# A nanobody against a PTS EIIA domain: review of interface substitutions

The target was a PTS EIIA type-1 domain-containing protein from Oscillospiraceae. Its binding site combined a short helix, a face formed by strands and the neighbouring loops, where hydrophobic side chains lay among polar and charged ones.

Target sequence: MNEKSNQLLSPLSGTVVPLEQVSDPVFSTNILGRGFAIKPESGKLCSPAECIVESISDTKHAYVLKTKQGLEMLIHVGLETVYLKGKPFNCAVKSGDKVKAGDLICEIDLDMIKEAGADTIVPITFPKIPGDSKIEINYGKVKTGDEVMYIEEKKKLPDFKILKKLGIK

The starting binder was a 117-residue nanobody: EVQLVESGGGLVQPGGSLRLSCVGSGRTSYIIAWGWYRQAPGQEPEFLARIDFLGRTKYADSVKGRFTISRDLAKSTVYLQMDYLKPEDTAVYYCNAETPLERRPAWGQGTQVTVSS

In silico complex, binder last:
């Protein structure tokens, strides 16, 4: 039960690669957090979990999603695709929407991105995951909906109820 | 998303120094570069300085050697140290912040700097 909240499904079909393979140092140096990238083979971007859509870029190339547990992620479609002015992207959601795992977020015209000379790779980063949290990523070929990432929860604070029973009262 | 507030402006004598601050709030985790610009009345905005996420800096020739951009990432704050100020440095000074989420940077409201005897 509790392990479901720490699992993310692949938002795309394609190949999961290490974030360090992304040519743009904004992603490969982890300034926007740890994560992974997907070399997409299809243009149907789906939610990796039950989320609220926190933010959508003006040009629909980037999405900030937040799970019920507070896990925040950035999904960035392609590299330098902000300059395509939204043309490849048919967005199916609005800021504030609640989405379930597998719900469609955006239809991406991958050929239009390639024809413009831009990289279609999709970095997925987690800017607020503490550096000491363990992340497990399933690299390699995936289909949308396959398990792709697991995040180990941090240690909880001691239970103060137990401390009370030891003699505070 | 990102809100920026400049401070530290004011009246200063020629040859003096001033340090501007720009504090970010909101989605500051997504900021990949900070910049400073100024605009005098009736003039076009002028680029002054930029610092990116790797700490690489760029300066306009008009201020190189006199102005220094720096940042404190833990405080989501960027600074502009301005030395050897001249009357022609009189302007409203704006900071901005760039994110990969938006084509256009977020801008602050500005702080007035007046260099006068």
């Amino acid at each position: 039960m509790n392990e479901k909240s720490n699992q993310l499904l692949s938002p795309l079909s394609g190949t999961v690669v290490p974030l360090e393979q992304v040519s743009d140092p904004v992603f490969s140096t982890n300034i926007l957090g740890r994560g992974f990238a997907i070399k997409p083979e299809s243009g149907k971007l789906c939610s990796p979990a039950e989320c609220i859509v926190e933010s959508i870029s003006d040009t629909k190339h980037a999405y900030v999603l937040k799970t019920k547990q507070g896990l925040e992620m950035l999904i960035h479609v392609g590299l330098e695709t902000v300059y395509l002015k939204g043309k490849p992207f048919n967005c199916a959601v609005k800021s504030g929407d609640k989405v379930k795992a597998g719900d469609l977020i955006c239809e991406i015209d991958l050929d239009m991105i390639k024809e413009a000379g831009a990289d279609t790779i999709v970095p997925i980063t987690f800017p607020k995951i503490p550096g000491d949290s363990k992340i497990e990523i399933n690299y390699g070929k995936v289909k949308t909906g396959d398990e792709v990432m697991y995040i180990e929860e941090k240690k909880k604070l001691p239970d103060f109820k137990i401390l009370k029973k030891l003699g505070i009262k | 998303e990102v809100q920026l507030v400049e401070s530290g402006g004011g009246l200063v004598q020629p040859g003096g120094s001033l340090r501007l601050s720009c504090v970010g709030s909101g989605r500051t985790s997504y900021i990949i570069a900070w910049g400073w610009y100024r605009q005098a009345p009736g003039q076009e905005p002028e680029f002054l300085a930029r610092i990116d996420f790797l700490g690489r800096t760029k300066y306009a020739d008009s201020v190189k050697g006199r102005f220094t951009i720096s940042r404190d990432l833990a405080k989501s704050t960027v600074y502009l140290q301005m030395d050897y100020l001249k009357p022609e440095d009189t302007a409203v000074y704006y900071c901005n912040a760039e994110t990969p989420l938006e084509r256009r940077p977020a801008w602050g409201q500005g702080t007035q700097v007046t260099v006068s005897s």

Every structure and every effect on binding reported here came from computation, not experiment. Residues were numbered sequentially along each chain, without an antibody numbering scheme. Each variant was made from, and compared with, the parent sequence, meaning the best design up to that point.

## Isoleucine 32 to phenylalanine and leucine 101 to tyrosine

The binder's Ile32, in CDR1, rested against the target's Val26, and Leu101, in CDR3, against the target's Val64. Predicted binding was diminished by these substitutions, and the parent stayed. No reliable pose emerged, but two aromatic rings may have been too bulky for places that held aliphatic side chains.

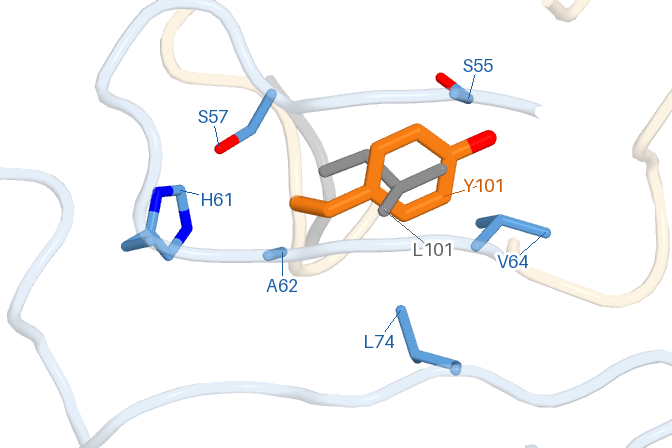
Leucine 101 to tyrosine near the target's His61, Ala62 and Val64, with the old side chain gray, the new one orange and target residues blue. In every panel, a dashed line is a polar contact in that particular model; a bond that most other predictions lack is treated as absent in the text.

## Serine 29 to glycine and tyrosine 30 to leucine

In CDR1, Ser29 grazed the target's Ile31, Leu32, Pro127 and Lys128. Tyr30 lay against the target's Val64, Glu72, Leu74 and Pro127 and hydrogen-bonded to Glu72. The pair lowered predicted affinity and was dropped. The binding mode was uncertain, though leucine could not have supplied tyrosine's hydrogen bond, and glycine may have loosened the loop.

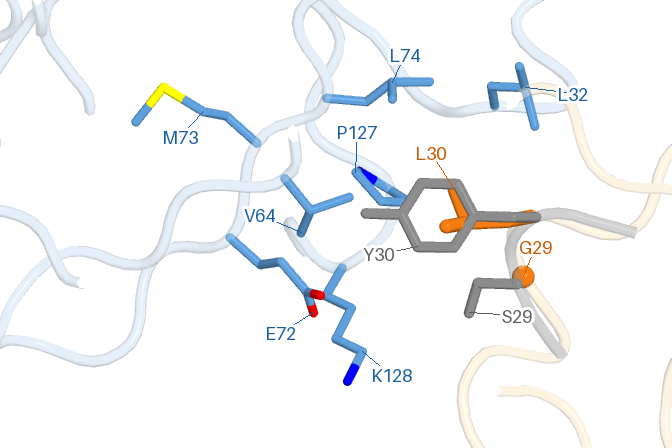
Serine 29 to glycine and tyrosine 30 to leucine near the target's Val64, Glu72 and Pro127.

## Phenylalanine 53 to isoleucine and arginine 103 to glutamine

Phe53, in CDR2, covered the target's Pro25, Val26 and Ile31. Arg103, in CDR3, touched the target's Val82 and sat near the like-charged Lys85. After both substitutions, computed affinity was lower, so the parent remained. The variant could not be placed confidently. Losing the broad ring possibly cost more than removing the repulsion returned.

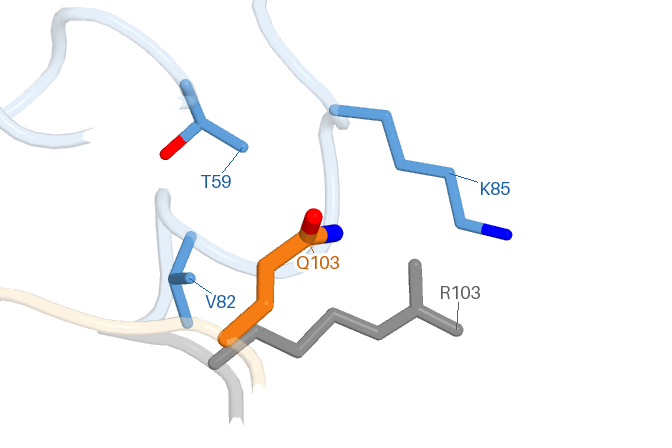
Arginine 103 to glutamine near the target's Thr59, Val82 and Lys85.

## Tyrosine 30 to tryptophan and leucine 101 to histidine

The binder's Tyr30 and Leu101 both touched the target's Val64, with Tyr30 also bonded to Glu72. This variant was predicted to engage the target far less tightly than the parent and was set aside. It had no dependable pose. A larger ring beside a more polar one may have disrupted the shared hydrophobic contact.

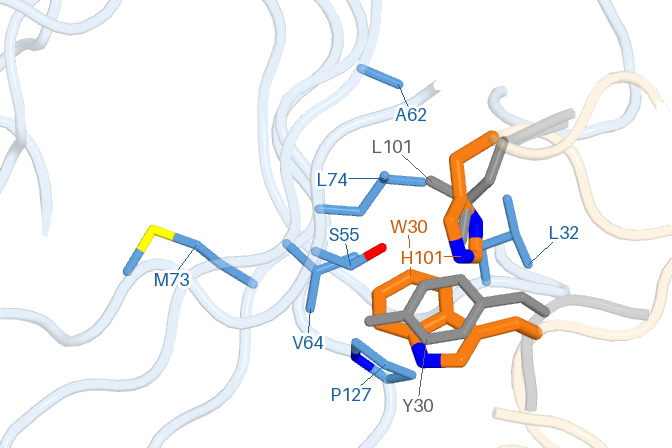
Tyrosine 30 to tryptophan and leucine 101 to histidine near the target's Ala62, Val64 and Leu74.

## Tyrosine 30 to aspartate and phenylalanine 53 to glycine

These binder rings covered separate target patches, Tyr30 around Val64 and Phe53 around Val26. Modelled binding deteriorated sharply, and the parent was retained. No convincing complex formed in the prediction. Removing both rings presumably sacrificed much hydrophobic burial, while aspartate could have repelled the target's Glu72.

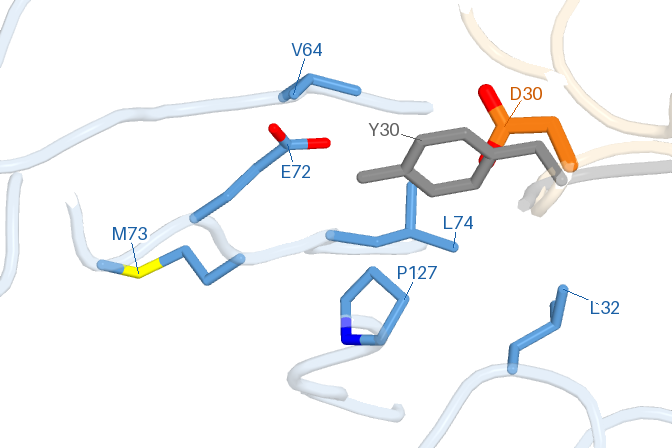
Tyrosine 30 to aspartate, laid onto the parent's pose, near the target's Val64, Glu72 and Leu74.

## Glutamate 102 to arginine and arginine 103 to lysine

Both CDR3 residues faced like charges on the target: Glu102 was near Asp58, and Arg103, resting on Val82, was near Lys85. Predicted binding was weakened by the pair, which was not kept. Arginine might have complemented Asp58, but lysine preserved the other positive charge. Without a trustworthy pose, the cause remained unclear.

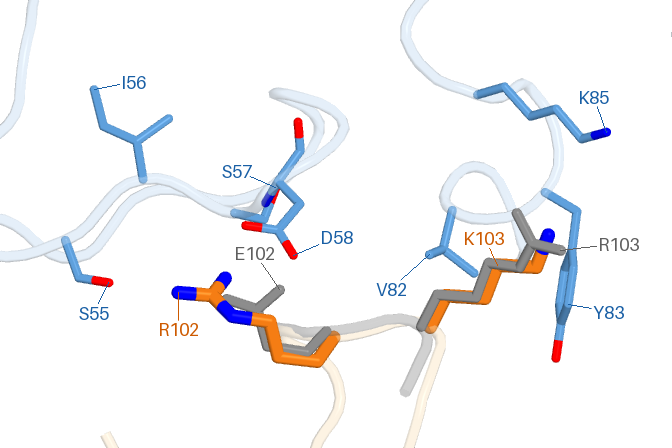
Glutamate 102 to arginine and arginine 103 to lysine near the target's Asp58, Val82 and Lys85.

## Serine 29 to aspartate and tyrosine 30 to tryptophan

Ser29 lightly brushed the target's loops, including Lys128, while Tyr30 supplied packing and the bond to Glu72. The substitutions reduced expected affinity, leaving the parent in place. The pose was unresolved. Tryptophan 30 had now appeared in two weaker variants, suggesting a poor fit, although it was never tested alone.

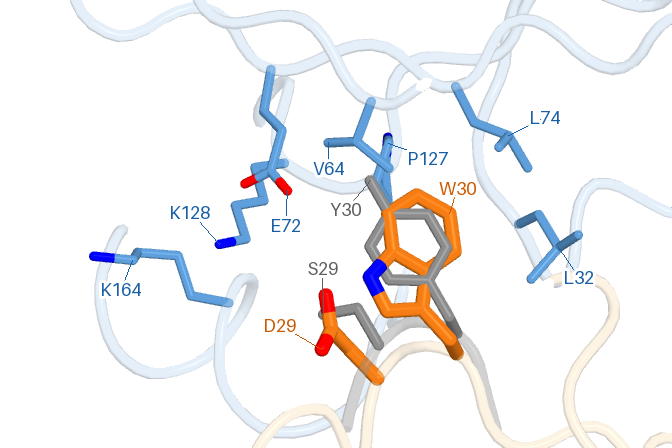
Serine 29 to aspartate and tyrosine 30 to tryptophan near the target's Glu72, Pro127 and Lys128.

## Phenylalanine 53 to tyrosine and proline 100 to serine

Phe53 sat on the target's Pro25, Val26 and Ile31. Pro100, in CDR3, contacted the target's Leu32 and made a backbone hydrogen bond to His61. Predicted affinity was much lower afterwards, and the variant was discarded. Its placement was unreliable, but each substitution introduced a hydroxyl at a hydrophobic contact, where shedding water could have been costly.

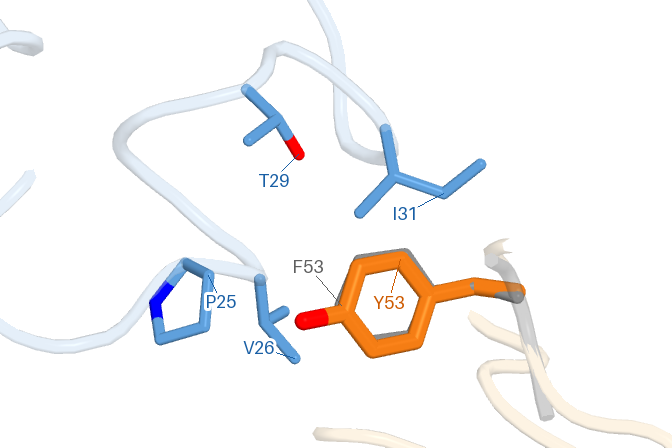
Phenylalanine 53 to tyrosine near the target's Pro25, Val26 and Ile31.

## Proline 100 to glycine and leucine 101 to methionine

The binder's Pro100 touched the target's Leu32 and His61, and Leu101 touched Val64. The variant was modelled as binding far less tightly than the parent, which stood. No firm pose was found. Glycine offered no side chain for Leu32, and both replacements may have made CDR3 too flexible.

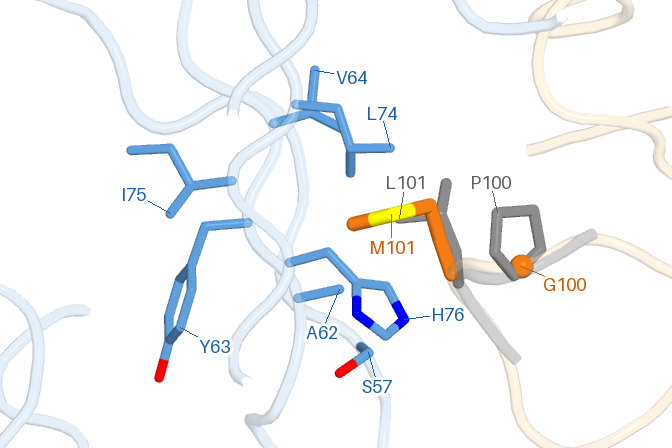
Proline 100 to glycine and leucine 101 to methionine, laid onto the parent's pose, near the target's Ala62, Val64 and His76.

## Arginine 27 to aspartate and proline 100 to valine

Arg27, in CDR1, formed salt bridges with the target's Glu54 and Glu72 and a hydrogen bond to the Glu54 backbone. Pro100 engaged the target's Leu32 and His61. Predicted binding improved, and this variant became the parent sequence.

Asp27 had no persistent target contact, and Val100 kept the packing on Leu32 without the bond to His61. The contacts did not explain the gain. Valine, unlike serine or glycine, preserved a hydrophobic side chain, but neither substitution could be credited alone.

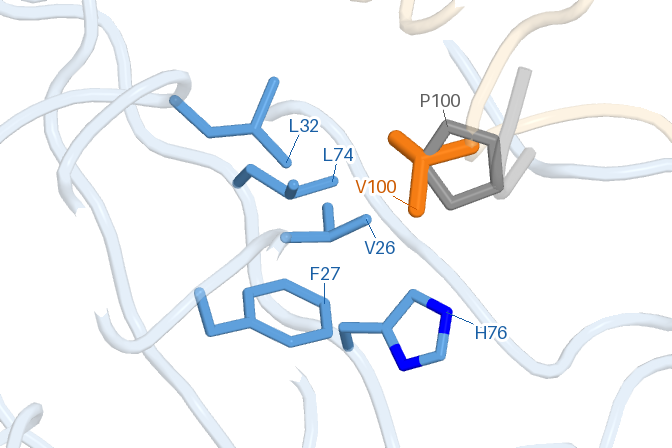
Proline 100 to valine near the target's Phe27, Leu32 and His76.

## Threonine 28 to phenylalanine and arginine 104 to tyrosine

Neither Thr28 in CDR1 nor Arg104 in CDR3 touched the target consistently. Computed binding was enhanced by the pair, and both were carried forward.

The new rings also lacked steady contacts. Elsewhere, the binder's Leu54 gained packing on the target's Pro25, and Leu101 on Ala62, suggesting an indirect effect on how the loops sat. In this new parent, Asp27 formed a salt bridge with the target's Lys128.

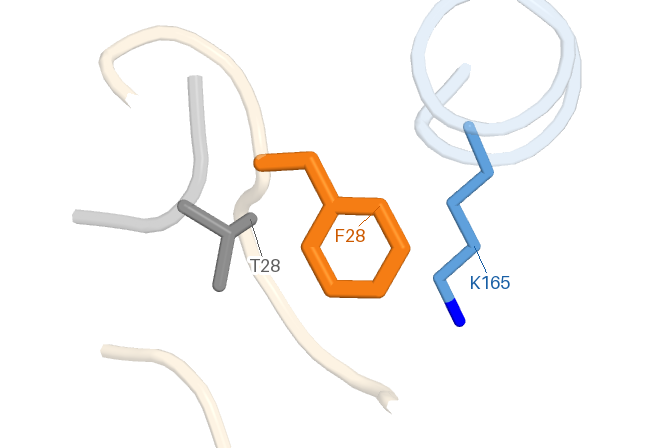
Threonine 28 to phenylalanine near the target's Lys165.

## Phenylalanine 28 to threonine and serine 29 to phenylalanine

The binder's Phe28 had no steady partner, while Ser29 now rested on the target's Pro127. These substitutions greatly lowered predicted affinity and were dropped.

Thr28 made no lasting contact, and Phe29 reached the target's Leu32 as well as Pro127. However, the binder's Asp27 lost its salt bridge to Lys128, along with its unfavourable proximity to Glu72, and its Leu54 left Pro25. Bulk at 29, the reversion at 28, or both may have displaced CDR1.

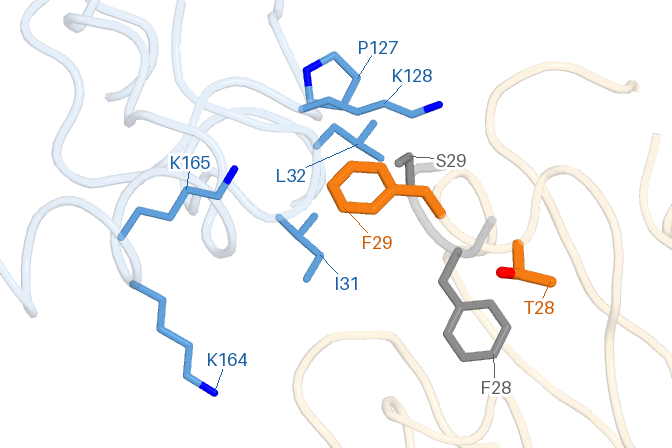
Phenylalanine 28 to threonine and serine 29 to phenylalanine near the target's Leu32, Pro127 and Lys128.

## Aspartate 27 to arginine and serine 29 to alanine

Asp27 paired with the target's Lys128 but lay near the like-charged Glu72, and Ser29 touched Pro127. After the substitutions, modelled affinity was lower, and the parent was kept.

Arg27 only skimmed the target's Glu54 and Ser55, without recovering its original salt bridges, and Ala29 only skimmed Leu32 and Pro127. The binder's Leu54 and Leu101 lost their respective contacts with Pro25 and Ala62. Arginine's earlier pairings apparently did not transfer to this background.

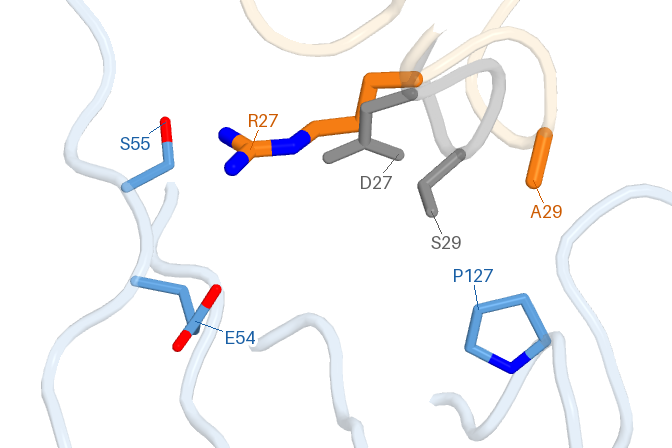
Aspartate 27 to arginine and serine 29 to alanine near the target's Glu54, Ser55 and Pro127, with the parent laid onto the variant's pose.

## Serine 29 to tyrosine and arginine 103 to proline

Ser29 lay against the target's Pro127, whereas Arg103 no longer had a steady contact. The variant was expected to bind much less tightly than the parent and was not adopted.

Tyr29 packed against the target's Pro127 and Lys128, Pro103 met Val82, and Val100 gained a backbone hydrogen bond to His61. Yet the Asp27 salt bridge disappeared, as did the packing of the binder's Leu54 on Pro25 and Leu101 on Ala62. Both aromatic replacements at 29 had thus accompanied loss of that bridge, hinting at crowding.

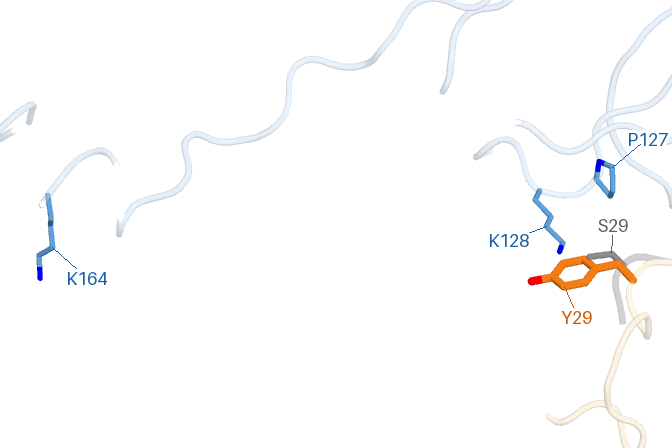
Serine 29 to tyrosine near the target's Pro127, Lys128 and Lys164.

## Aspartate 27 to tyrosine and tyrosine 30 to valine

Asp27 bridged to the target's Lys128 and sat near Glu72. Tyr30 bonded to Glu72 and covered Val64, Leu74 and Pro127. Predicted binding deteriorated markedly, so the parent remained. No credible pose was obtained. The likely cost was losing both polar links together with the ring's packing at 30.

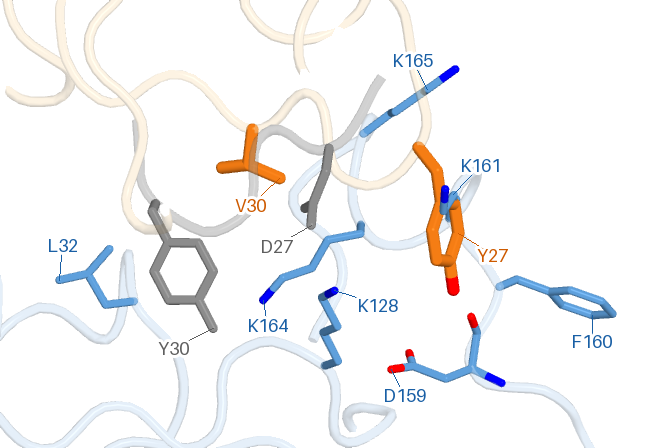
Aspartate 27 to tyrosine and tyrosine 30 to valine, laid onto the parent's pose, near the target's Leu32, Lys128 and Lys164.

## Leucine 101 to alanine and arginine 103 to leucine

The binder's Leu101 contacted the target's Ala62 and Val64, while Arg103 had no stable partner. Predicted binding was strengthened, and the variant became the parent sequence.

Ala101 settled against the target's His61, and Leu103 against Ser55, Ile56 and Ser57. The binder's Tyr104 gained packing on Ser55 and Ser29 on Lys128, although its Tyr30 left Leu74 and its Leu54 left Pro25. Shrinking residue 101 may have let leucine 103 reach the strand, so the substitutions possibly worked together.

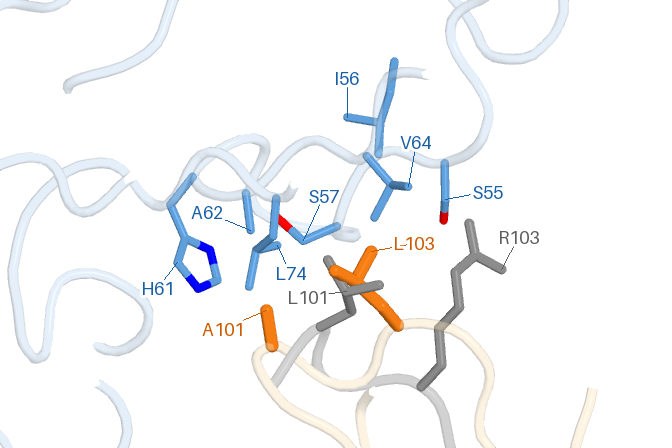
Leucine 101 to alanine and arginine 103 to leucine near the target's Ser55, Ile56, Ser57 and His61.

## Aspartate 27 to tyrosine and leucine 103 to phenylalanine

Asp27 held its salt bridge to the target's Lys128, and Leu103 lay along Ser55, Ile56 and Ser57. The pair sharply lowered computed affinity and was dropped. The pose was uncertain. Tyrosine removed the charge needed for the bridge, and phenylalanine may have fitted leucine's place poorly.

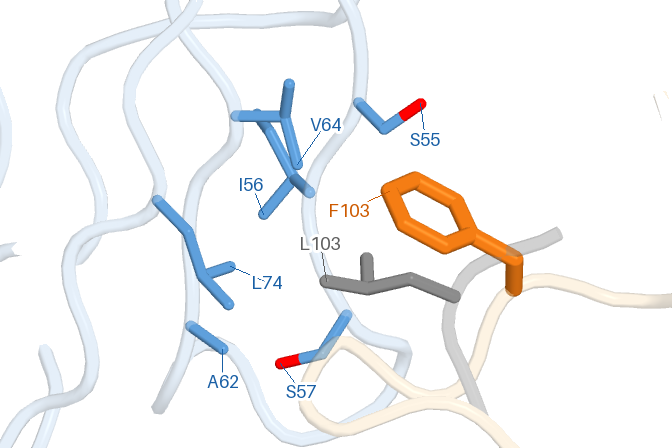
Leucine 103 to phenylalanine near the target's Ser55, Ile56 and Ser57.

## The resulting design

The best design carried Asp27, Phe28, Val100, Ala101, Leu103 and Tyr104 in place of the starting residues. It had a confidently modelled interface and was predicted to bind far better than the starting nanobody.

Final sequence: EVQLVESGGGLVQPGGSLRLSCVGSGDFSYIIAWGWYRQAPGQEPEFLARIDFLGRTKYADSVKGRFTISRDLAKSTVYLQMDYLKPEDTAVYYCNAETVAELYPAWGQGTQVTVSS

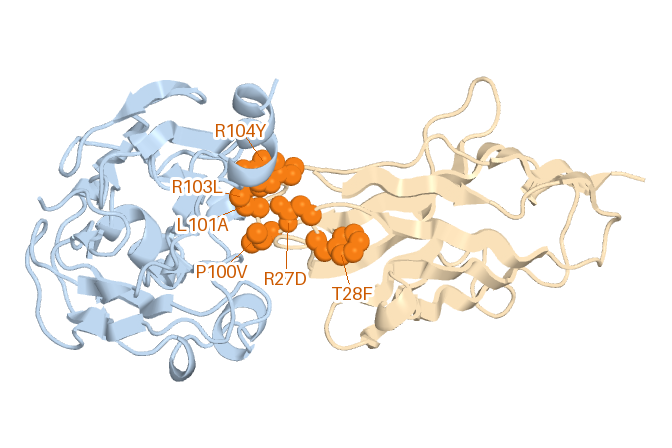
The whole final complex, with the target pale blue, the binder pale orange and side chains that differ from the start as orange spheres.

## What this target wanted from a binder

The predictions favoured keeping two aromatic anchors: Tyr30, packed on the target's Val64 and Pro127 and hydrogen-bonded to Glu72, and Phe53, covering Pro25, Val26 and Ile31. The binder's Ile32 added aliphatic packing on Val26. Elsewhere in CDR1, they favoured an acidic residue at 27 for the target's Lys128 and a small serine at 29 against Pro127 and Lys128. Phe28 was retained without a steady contact.

In CDR3, they favoured compact hydrophobic side chains: valine at 100 for the target's Leu32, alanine at 101 for His61, and leucine at 103 for Ser55 through Ser57. Beside these, Tyr104 covered Ser55 and Val64.

The predictions argued against replacing either anchor, placing rings at 27, 29 or 101, and using glycine or serine at 100. New contacts were no guarantee of a predicted gain when existing ones were lost. Because every variant changed two residues, these preferences remained inferences from pairs.